# Meeting a Mixed Surface: A Minibinder on a Helix-Turn-Helix Domain

Some protein surfaces are greasy and others are charged. This one is both at once. Helices and loops of the target bring tyrosine, leucine and tryptophan side chains together with lysines and arginines, and a glutamate or two sits among them. A binder must cover the nonpolar patches without burying charge that has no partner, and it must meet the basic side chains without crowding them.

The target is a helix-turn-helix domain-containing protein from Sphingobium, and the sequence shown may be one domain of it. Proteins with this fold often bind DNA. The binder is a minibinder, a small protein built mostly of helices. All the structures and all the shifts in binding described here came out of computation, and none was measured at the bench.

Target sequence: MASNYPNSPGAYPVDTSIAAADAVAPSVSYLQKLILAVLRSVGAYGATGDEIAERLGWERFRVRPRTSELRVLRKIVDSGARRKSQSGIASIVWVLAEHAPKGGDA

Starting binder sequence: QSEIAKLIKEVKKYIARNASSAKEIKLATSFIEAIVLGYKPGDPDAFTVEDFEAMLADPDADDPPEKALKKALKKDPELKKLILKLIKALENQ

A model of the two together, with the target as the first chain:
Amino acid sequence: MASNYPNSPGAYPVDTSIAAADAVAPSVSYLQKLILAVLRSVGAYGATGDEIAERLGWERFRVRPRTSELRVLRKIVDSGARRKSQSGIASIVWVLAEHAPKGGDA
Amino acid sequence: QSEIAKLIKEVKKYIARNASSAKEIKLATSFIEAIVLGYKPGDPDAFTVEDFEAMLADPDADDPPEKALKKALKKDPELKKLILKLIKALENQ
């Protein structure tokens, strides 16, 4: 929905917001920073999108655009682990990039 | 530090005084706890005073924790001052 590609201008109207955002040098929004805060607190154990939503008190749909954005920004990575949510769906366990699995591509 | 712990207690106390329900207390408190949980000195991605101001100014920042916090802030401007003090203390640790 509001998912933006960090270097990809084609899918969103970023050009129309340039004048209002000339003071917005940081590439990470407050929404993304809240997700990073959760992931920092859980360290290498990581968190699924549902676990992030539970800790923030967010609707789970608000989390997915932020984790997508943060993955593209390389601030978080798929740990390779999966955990089932209460719905039973195995979900990606996200970790901060500093906790990435060694090798990166195993 | 103990200053940060005292500020967290004061912020939670003011949230509890100004929130409309136990659910709203939990929601607004969870927002504050999220800011504090991930704070690391020198982290370029740490939540800042500027981020808090951006959240307050954002009409799309209306998920339940943000709504609950904004509602409590309207009732008591002192709560905003306390939250800003807390974030500044985190930045300076």
């Amino acid at each position: 929905m509001a998912s933006n590609y960090p270097n990809s201008p084609g899918a969103y109207p970023v050009d129309t917001s340039i004048a209002a955002a000339d003071a917005v040098a940081p590439s990470v929004s407050y929404l993304q920073k809240l997700i990073l805060a959760v992931l920092r607190s859980v360290g290498a154990y990581g968190a699924t999108g549902d676990e992030i939503a539970e800790r923030l008190g967010w609707e789970r749909f608000r989390v997915r655009p932020r984790t997508s954005e943060l993955r593209v920004l390389r601030k978080i990575v798929d740990s390779g682990a999966r955990r089932k949510s209460q719905s039973g769906i195995a979900s990606i366990v996200w970790v901060l990039a500093e906790h990435a699995p060694k090798g990166g591509d195993a | 530090q103990s200053e940060i712990a005292k500020l967290i207690k004061e912020v939670k106390k003011y949230i509890a005084r100004n929130a409309s329900s136990a659910k709203e207390i939990k929601l607004a408190t969870s927002f504050i706890e999220a800011i504090v949980l991930g704070y690391k000195p020198g982290d370029p991605d740490a939540f800042t005073v500027e981020d808090f101001e951006a959240m307050l100014a954002d009409p799309d920042a209306d998920d339940p924790p943000e709504k609950a916090l904004k509602k409590a802030l309207k009732k008591d401007p002192e709560l905003k001052k306390l939250i800003l003090k807390l974030i500044k203390a985190l930045e300076n640790q």

In the starting model, the binder's Phe31 and Phe47 lay against the target's Leu34, and Phe47 also met Tyr30. Several binder aspartates faced basic residues: Asp43 paired with Arg40, Asp45 with Lys75, Asp51 with Lys33 and Asp63 with Arg62. Each round below tested one mutation on the incumbent, the best design up to that point.

## Around Gly57 and Arg62

The first round took L27I, on the binder's second helix. Leu27 made only a light contact with the target's Gly57. The result was no predicted change worth the name, and the incumbent kept its leucine. Isoleucine held no lasting contact with the target. The two side chains are alike in size and greasiness, which probably explains why so little depended on the swap.

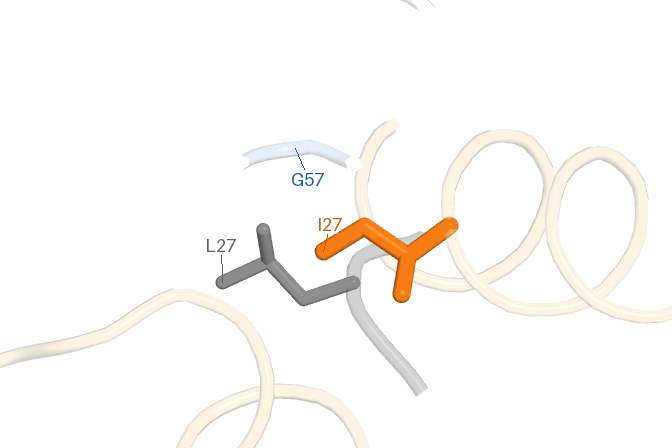
Close-up of L27I, with the old side chain in gray, the new one in orange and the target's Gly57 in blue. Only one of the repeated predictions is pictured each time, with dashes for its possible hydrogen bonds; the text follows the consensus of the predictions, so the two can differ.

Next came E66Q, on the fourth helix, where the binder's Glu66 formed a salt bridge with the target's Arg62. The mutation removed the charge and kept nearly the same size. It brought a predicted gain, and Gln66 became part of the incumbent. The salt bridge was gone, and the glutamine lightly touched Leu31, Leu34 and Trp58 instead. Elsewhere, the binder's Asp58 now packed on Tyr30 and its Asp63 on Trp58. A neutral polar side chain may simply sit more easily than a charged one beside those nonpolar neighbors.

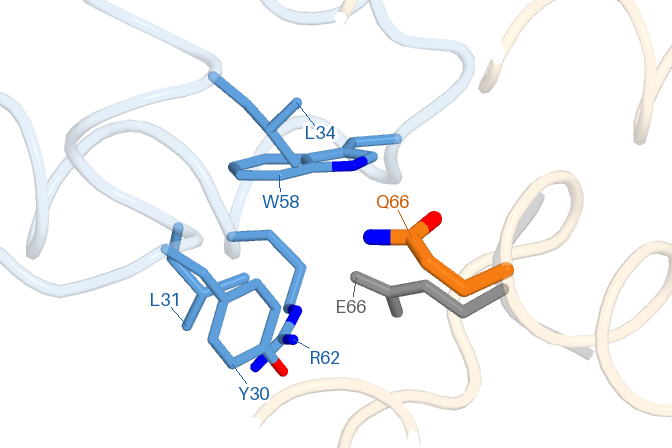
Close-up of E66Q with the target's Tyr30, Leu31, Leu34, Trp58 and Arg62.

## The Last Helix and the Nonpolar Face

K80A lay on the binder's fifth helix, where Lys80 had no lasting contact with the target. Trimming it to alanine nonetheless gave a predicted loss, and the lysine stayed. Alanine touched nothing on the target either, so the contacts offer no explanation.

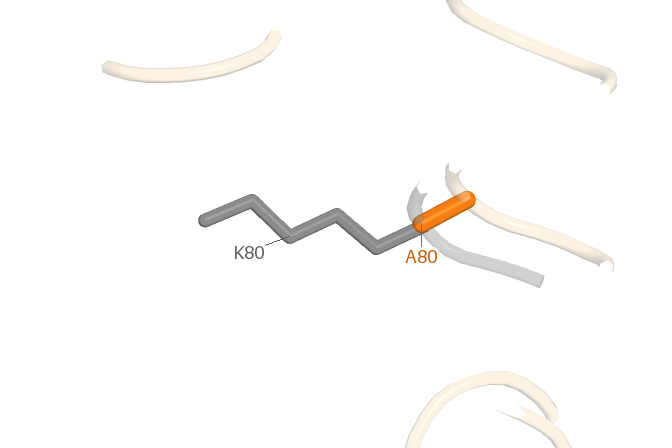
Close-up of K80A, where no target residue is close enough to be drawn.

F47W tested a larger aromatic ring in a binder loop. Phe47 rested against the target's Tyr30 and Leu34. The outcome was a large predicted loss, and the incumbent was unchanged. With tryptophan in place, the modelling could not settle on a trustworthy position for the binder, so there are no new contacts to read. Both residues are aromatic, which suggests that the extra bulk was the difficulty.

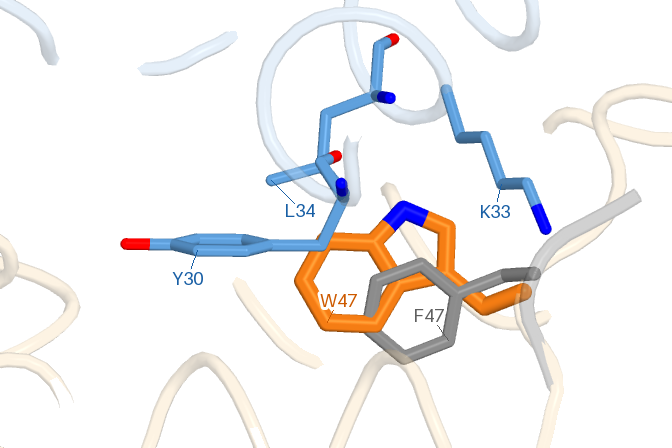
Close-up of F47W, the variant laid onto the earlier design's pose, with the target's Tyr30, Lys33 and Leu34.

A34D placed a negative charge on the second helix. The binder's Ala34 had brushed against the target's Leu34, Ala37 and Leu56, all nonpolar. A large predicted loss followed, and alanine remained. Here too the model gave no dependable placement. The likely reason is that a charged group is costly among greasy side chains that cannot pair with it.

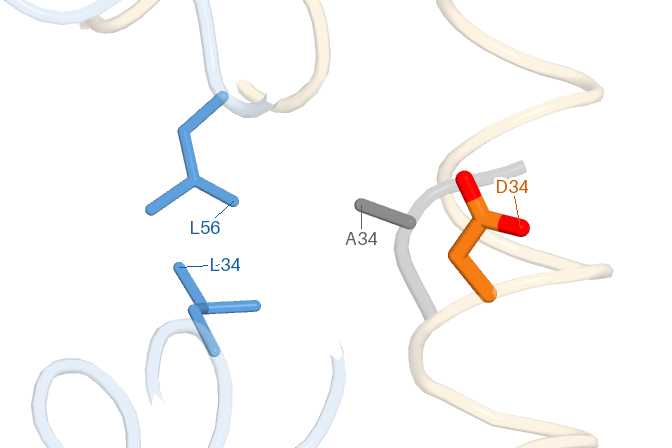
Close-up of A34D with the target's Leu34 and Leu56.

## The Arg40 End

At the end of the second helix, the backbone of the binder's Gly38 made a hydrogen bond to the target's Arg40. G38S added a small polar side chain there. This was a predicted loss, so glycine was kept. Ser38 only grazed Arg40, while the backbone hydrogen bond to that arginine now came from the binder's Leu37. Even a small side chain may have been more than this close approach could take.

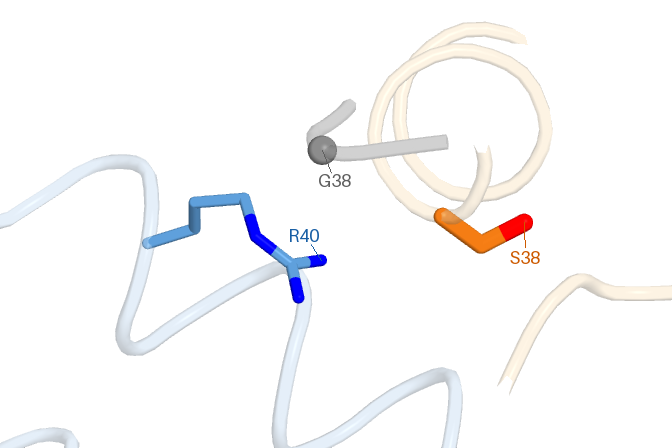
Close-up of G38S, the old binder laid onto the new pose, with the target's Arg40.

G38L went further at the same position, replacing glycine and its backbone contact with a large nonpolar side chain. Again there was a predicted loss, and the incumbent stood. Yet the leucine had found plenty to touch: it packed on the target's Lys33, Leu36 and Ala37, while the binder's Asp45 gained contact with Val28 and its Phe47 with Lys33. Added contact evidently did not make up for the change. Taken with G38S, the result fits the idea that a side chain of any size is unwelcome here.

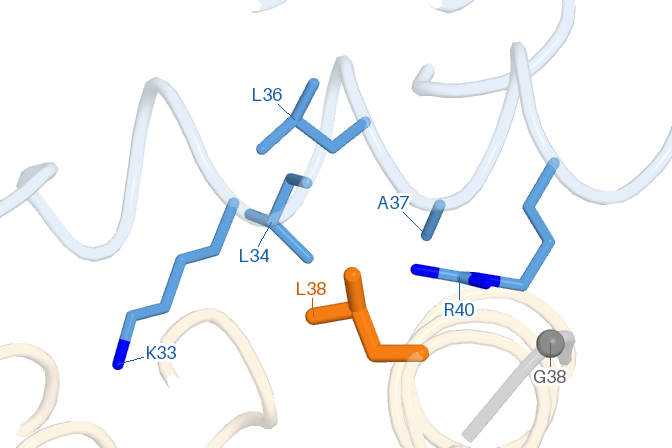
Close-up of G38L, the old binder laid onto the new pose, with the target's Lys33, Leu34, Leu36, Ala37 and Arg40.

## Tyr30, Lys33 and Leu34

D51F struck at one of the binder's charged contacts. Asp51, on the third helix, packed on the target's Tyr30 and Lys33 and formed a salt bridge with Lys33. The mutation produced a large predicted loss, and the aspartate was retained. No reliable pose emerged for the phenylalanine variant. Phenylalanine is bulkier and has no charge to offer Lys33, and either difference could have mattered.

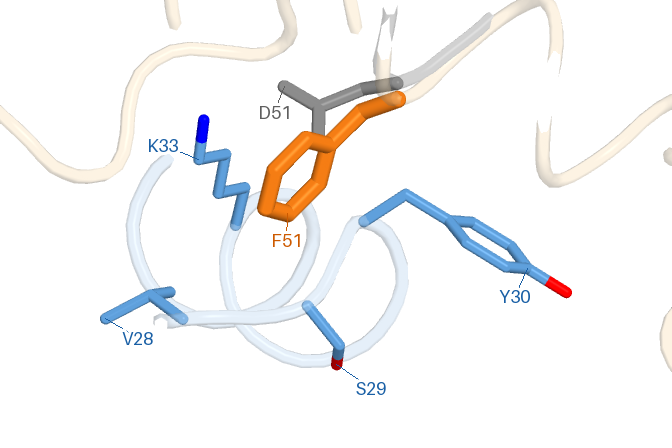
Close-up of D51F, the variant laid onto the earlier design's pose, with the target's Val28, Ser29, Tyr30 and Lys33.

A61L enlarged a small loop residue of the binder. Ala61 had just a passing contact with Tyr30. The round ended in a predicted loss, and the alanine was left in place. The whole binder shifted on the target, and Leu61 itself found no stable partner there. The contacts do not show why the shift was unfavorable.

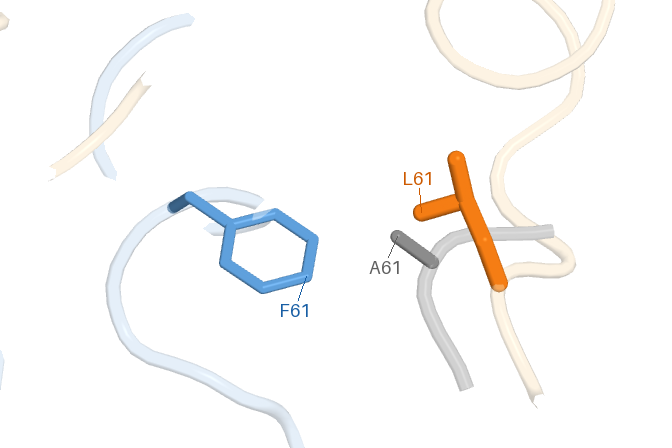
Close-up of A61L, the old binder laid onto the new pose, with the target's Phe61.

With F31L, an aromatic side chain on the second helix gave way to a smaller, nonaromatic one. Phe31 packed on the target's Leu34. The two versions came out level in the prediction, and the incumbent carried on with phenylalanine. Leu31 packed on the same leucine, so a nonpolar side chain, aromatic or not, seems to be enough at this spot.

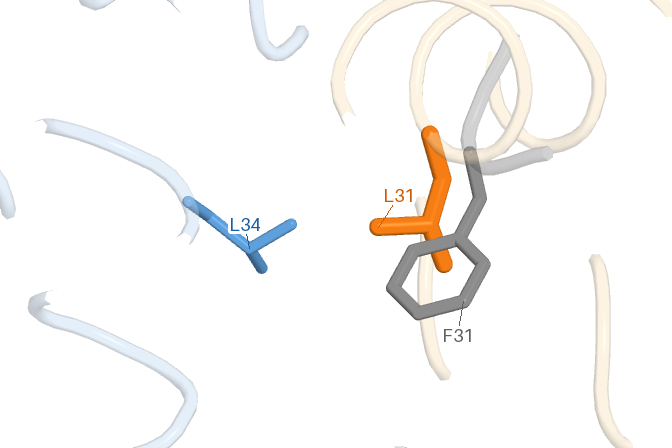
Close-up of F31L with the target's Leu34.

D58F replaced an acidic loop residue of the binder that both packed on the target's Tyr30 and hydrogen-bonded to it. It brought a large predicted loss, and Asp58 was kept. The model found no convincing pose for the variant. Phenylalanine could still have stacked against a tyrosine, but its side chain cannot form an ordinary hydrogen bond, and that is the probable cost.

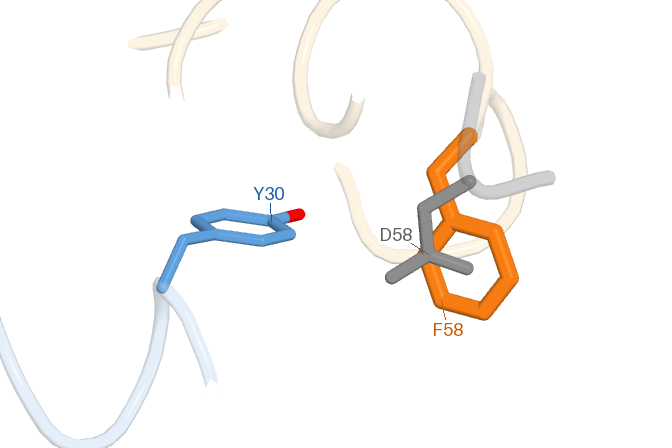
Close-up of D58F with the target's Tyr30.

## From Gly57 to Arg62

P65N acted near the start of the fourth helix, where the binder's Pro65 packed on the target's Gly57. Asparagine is similar in size but polar. The result was a large predicted gain, and Asn65 entered the incumbent. Its side chain hydrogen-bonded to the backbone of Gly57. Nearby, the binder's Leu27 now packed on Gly57, and the side chain of Asp63 hydrogen-bonded to the backbone of Glu59, even though this brought two negative charges close together. The new hydrogen bond at Gly57, which proline's side chain could not make, is a reasonable explanation, though the neighboring changes may have contributed.

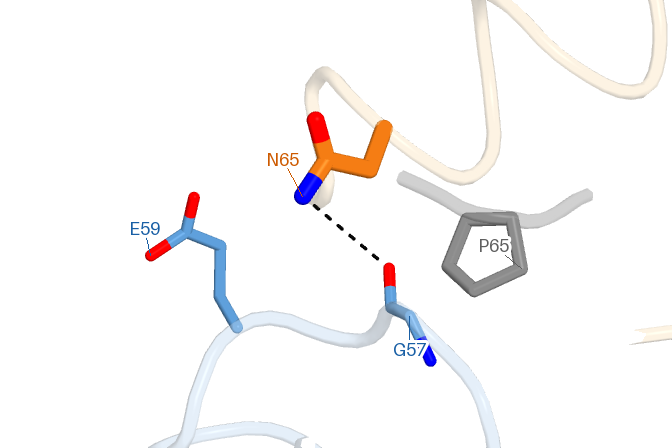
Close-up of P65N, the old binder laid onto the new pose, with the target's Gly57 and Glu59.

A61K returned to the loop alanine, which now lightly touched the target's Arg62. This mutation added length and a positive charge. It met a large predicted loss, and alanine stayed. The lysine variant had no pose that could be relied on, so its contacts cannot say what went wrong.

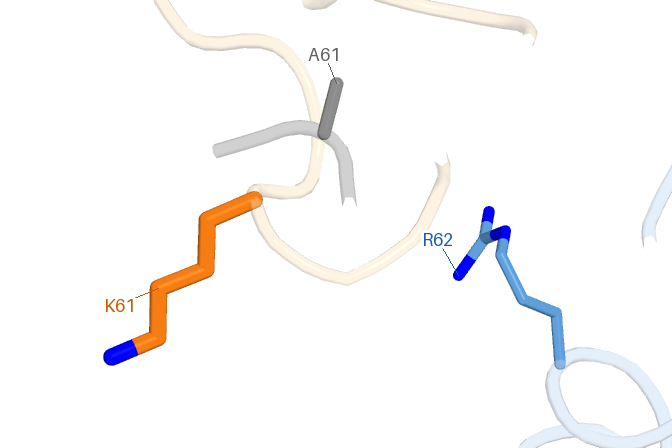
Close-up of A61K with the target's Arg62.

D63L removed the charge from a busy loop residue. The binder's Asp63 packed on the target's Trp58, Glu59 and Arg62, besides its hydrogen bond to the backbone of Glu59. A large predicted loss was the outcome, and the aspartate held its place. Leu63 merely skimmed Leu31. Asn65 now packed on Gly57, but the binder's Pro64 lost its contact with Glu59, and Gln66 lost its contact with Arg62. The simplest inference is that leucine, having no polar group, could not replace the hydrogen bond.

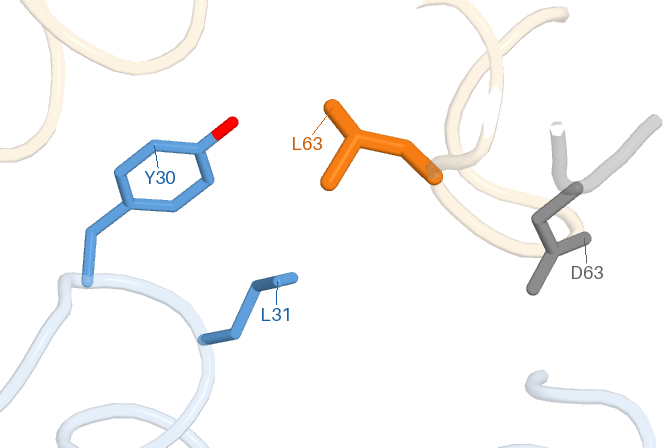
Close-up of D63L, the old binder laid onto the new pose, with the target's Tyr30 and Leu31.

D63E asked a finer question at the same position, since glutamate keeps the charge of aspartate but is longer. The answer was another large predicted loss, and the incumbent again kept Asp63. Glu63 packed on Trp58 and Arg62 and formed a salt bridge with Arg62. However, the binder shifted, the hydrogen bond to the Glu59 backbone was gone, and both Leu27 on Gly57 and Gln66 on Arg62 lost their packing. Charge alone, it seems, was not sufficient; the shorter side chain probably suited the site better.

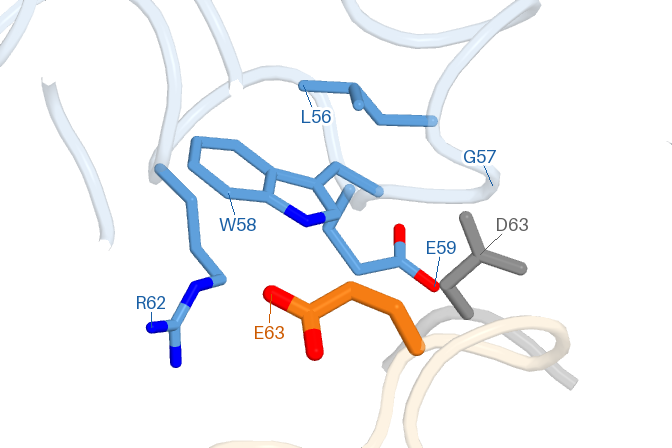
Close-up of D63E, the old binder laid onto the new pose, with the target's Leu56, Gly57, Trp58, Glu59 and Arg62.

## The Third Helix Against Tyr30 and Lys33

D51E made the same one-step extension at the residue paired with the target's Lys33, where Asp51 also packed on Tyr30. It too gave a large predicted loss, and Asp51 remained. The model had no confidence in any placement of the variant. Glutamate could in principle have kept the salt bridge, so its greater length is the likelier problem, which also fits the failure of the bulkier phenylalanine.

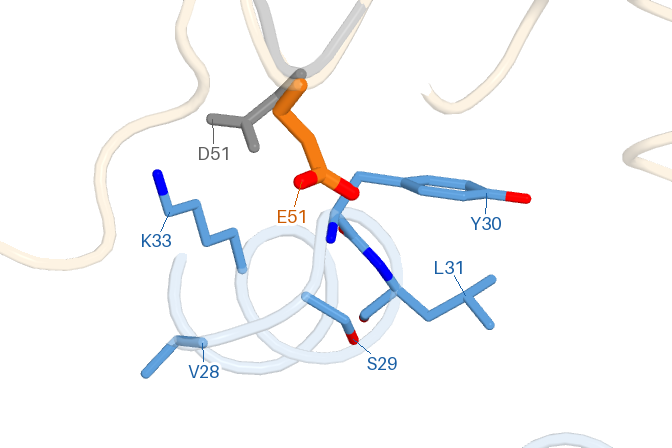
Close-up of D51E, the variant laid onto the earlier design's pose, with the target's Val28, Ser29, Tyr30, Leu31 and Lys33.

A54P put a proline into the third helix, at an alanine that barely met the target's Tyr30. There was a large predicted loss, and the alanine was kept. Pro54 had no lasting contact. The binder's Asn65 now hydrogen-bonded to the backbone of Leu56 and its Gln66 to Tyr30, while Leu27 lost its packing on Gly57 and Asp63 its hydrogen bond to the Glu59 backbone. Proline tends to disrupt helices, so a disturbed binder fold is a plausible cause.

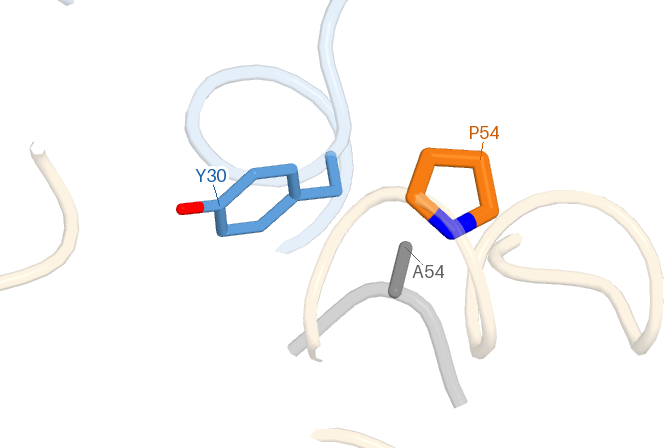
Close-up of A54P with the target's Tyr30.

## Glu59 and the Neighboring Loop

P64S changed the residue next to Asn65. The binder's Pro64 packed on the target's Glu59. Serine is smaller and carries a hydroxyl group. The round yielded a predicted gain, and Ser64 joined the incumbent. It made two kinds of hydrogen bond to Glu59, one through its backbone and one through its side chain. Meeting a charged residue with polar groups rather than a greasy ring probably accounts for the improvement.

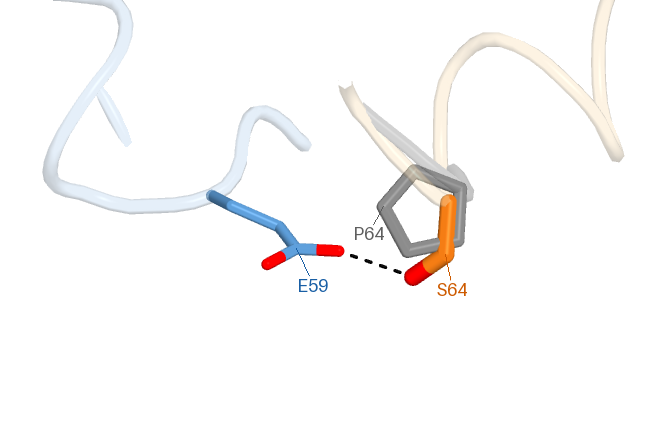
Close-up of P64S with the target's Glu59.

A61K was then tried again, this time with Ser64 present. In this incumbent, Ala61 had no steady contact with the target. The lysine now made no real difference in the prediction, and alanine was retained. Lys61 touched nothing lasting, though the binder's Asp45 lost its packing on Val28. The same mutation had been heavily penalized before Ser64 was in place, and the contacts do not explain the contrast.

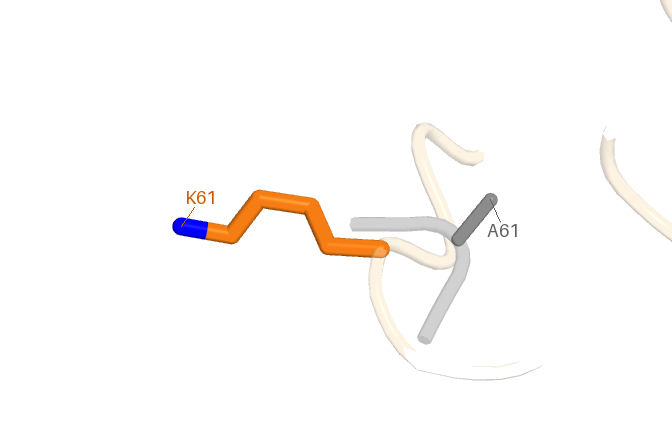
Close-up of A61K in the later incumbent, where no target residue is close enough to be drawn.

The best design overall was therefore the starting binder with E66Q, P65N and P64S. Its predicted gain over the start was large, and its modelled interface was confident.

Final binder sequence: QSEIAKLIKEVKKYIARNASSAKEIKLATSFIEAIVLGYKPGDPDAFTVEDFEAMLADPDADDSNQKALKKALKKDPELKKLILKLIKALENQ

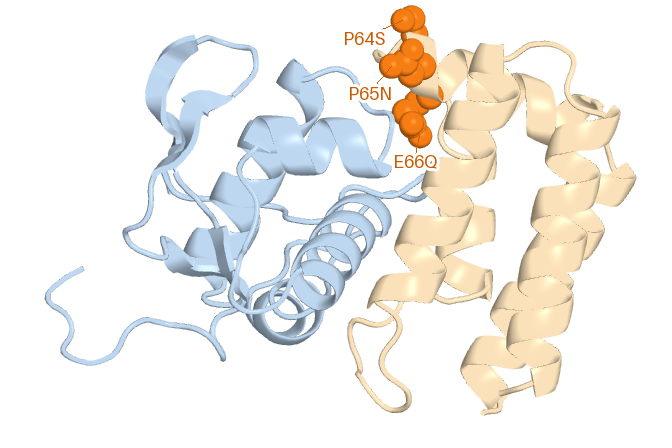
The whole final complex, with the target in pale blue, the binder in pale orange and the side chains that differ from the start as orange spheres.

## What This Target Wants from a Binder

The predictions favor polar, closely fitted contacts along the target's stretch from Gly57 to Arg62. Binder position 65 should carry a side chain that can hydrogen-bond to the Gly57 backbone, as asparagine does. Position 64 favors serine over proline beside Glu59, and position 66 favors neutral glutamine over glutamate, even at the price of a salt bridge with Arg62. Position 63 calls for aspartate in particular: leucine lost the polar contact, and glutamate kept a charge but not the fit.

Around Tyr30 and Lys33, the predictions favor aspartate at position 51, where neither a longer acid nor an aromatic ring was tolerated, and aspartate rather than phenylalanine at position 58. Against Leu34, phenylalanine suits position 47 and tryptophan does not, while position 31 accepts phenylalanine or leucine. Position 27 takes leucine or isoleucine equally well.

Some places need restraint. Glycine is preferred at position 38 near Arg40, alanine at position 34 among nonpolar neighbors, and proline is best kept out of the third helix at position 54. Position 61 is less clear, because leucine was unfavorable in one incumbent and the effect of lysine depended on the incumbent that received it. Lys80 is worth keeping, although its contacts do not say why.

Other modelled contacts, such as Asp43 with Arg40, Asp45 with Lys75 and Met55 with Tyr30, were never tested by mutation, so their importance remains open. The broader lesson is that matching charge or adding contact was not enough by itself. The predictions favor side chains whose size and polarity both suit the spot they occupy.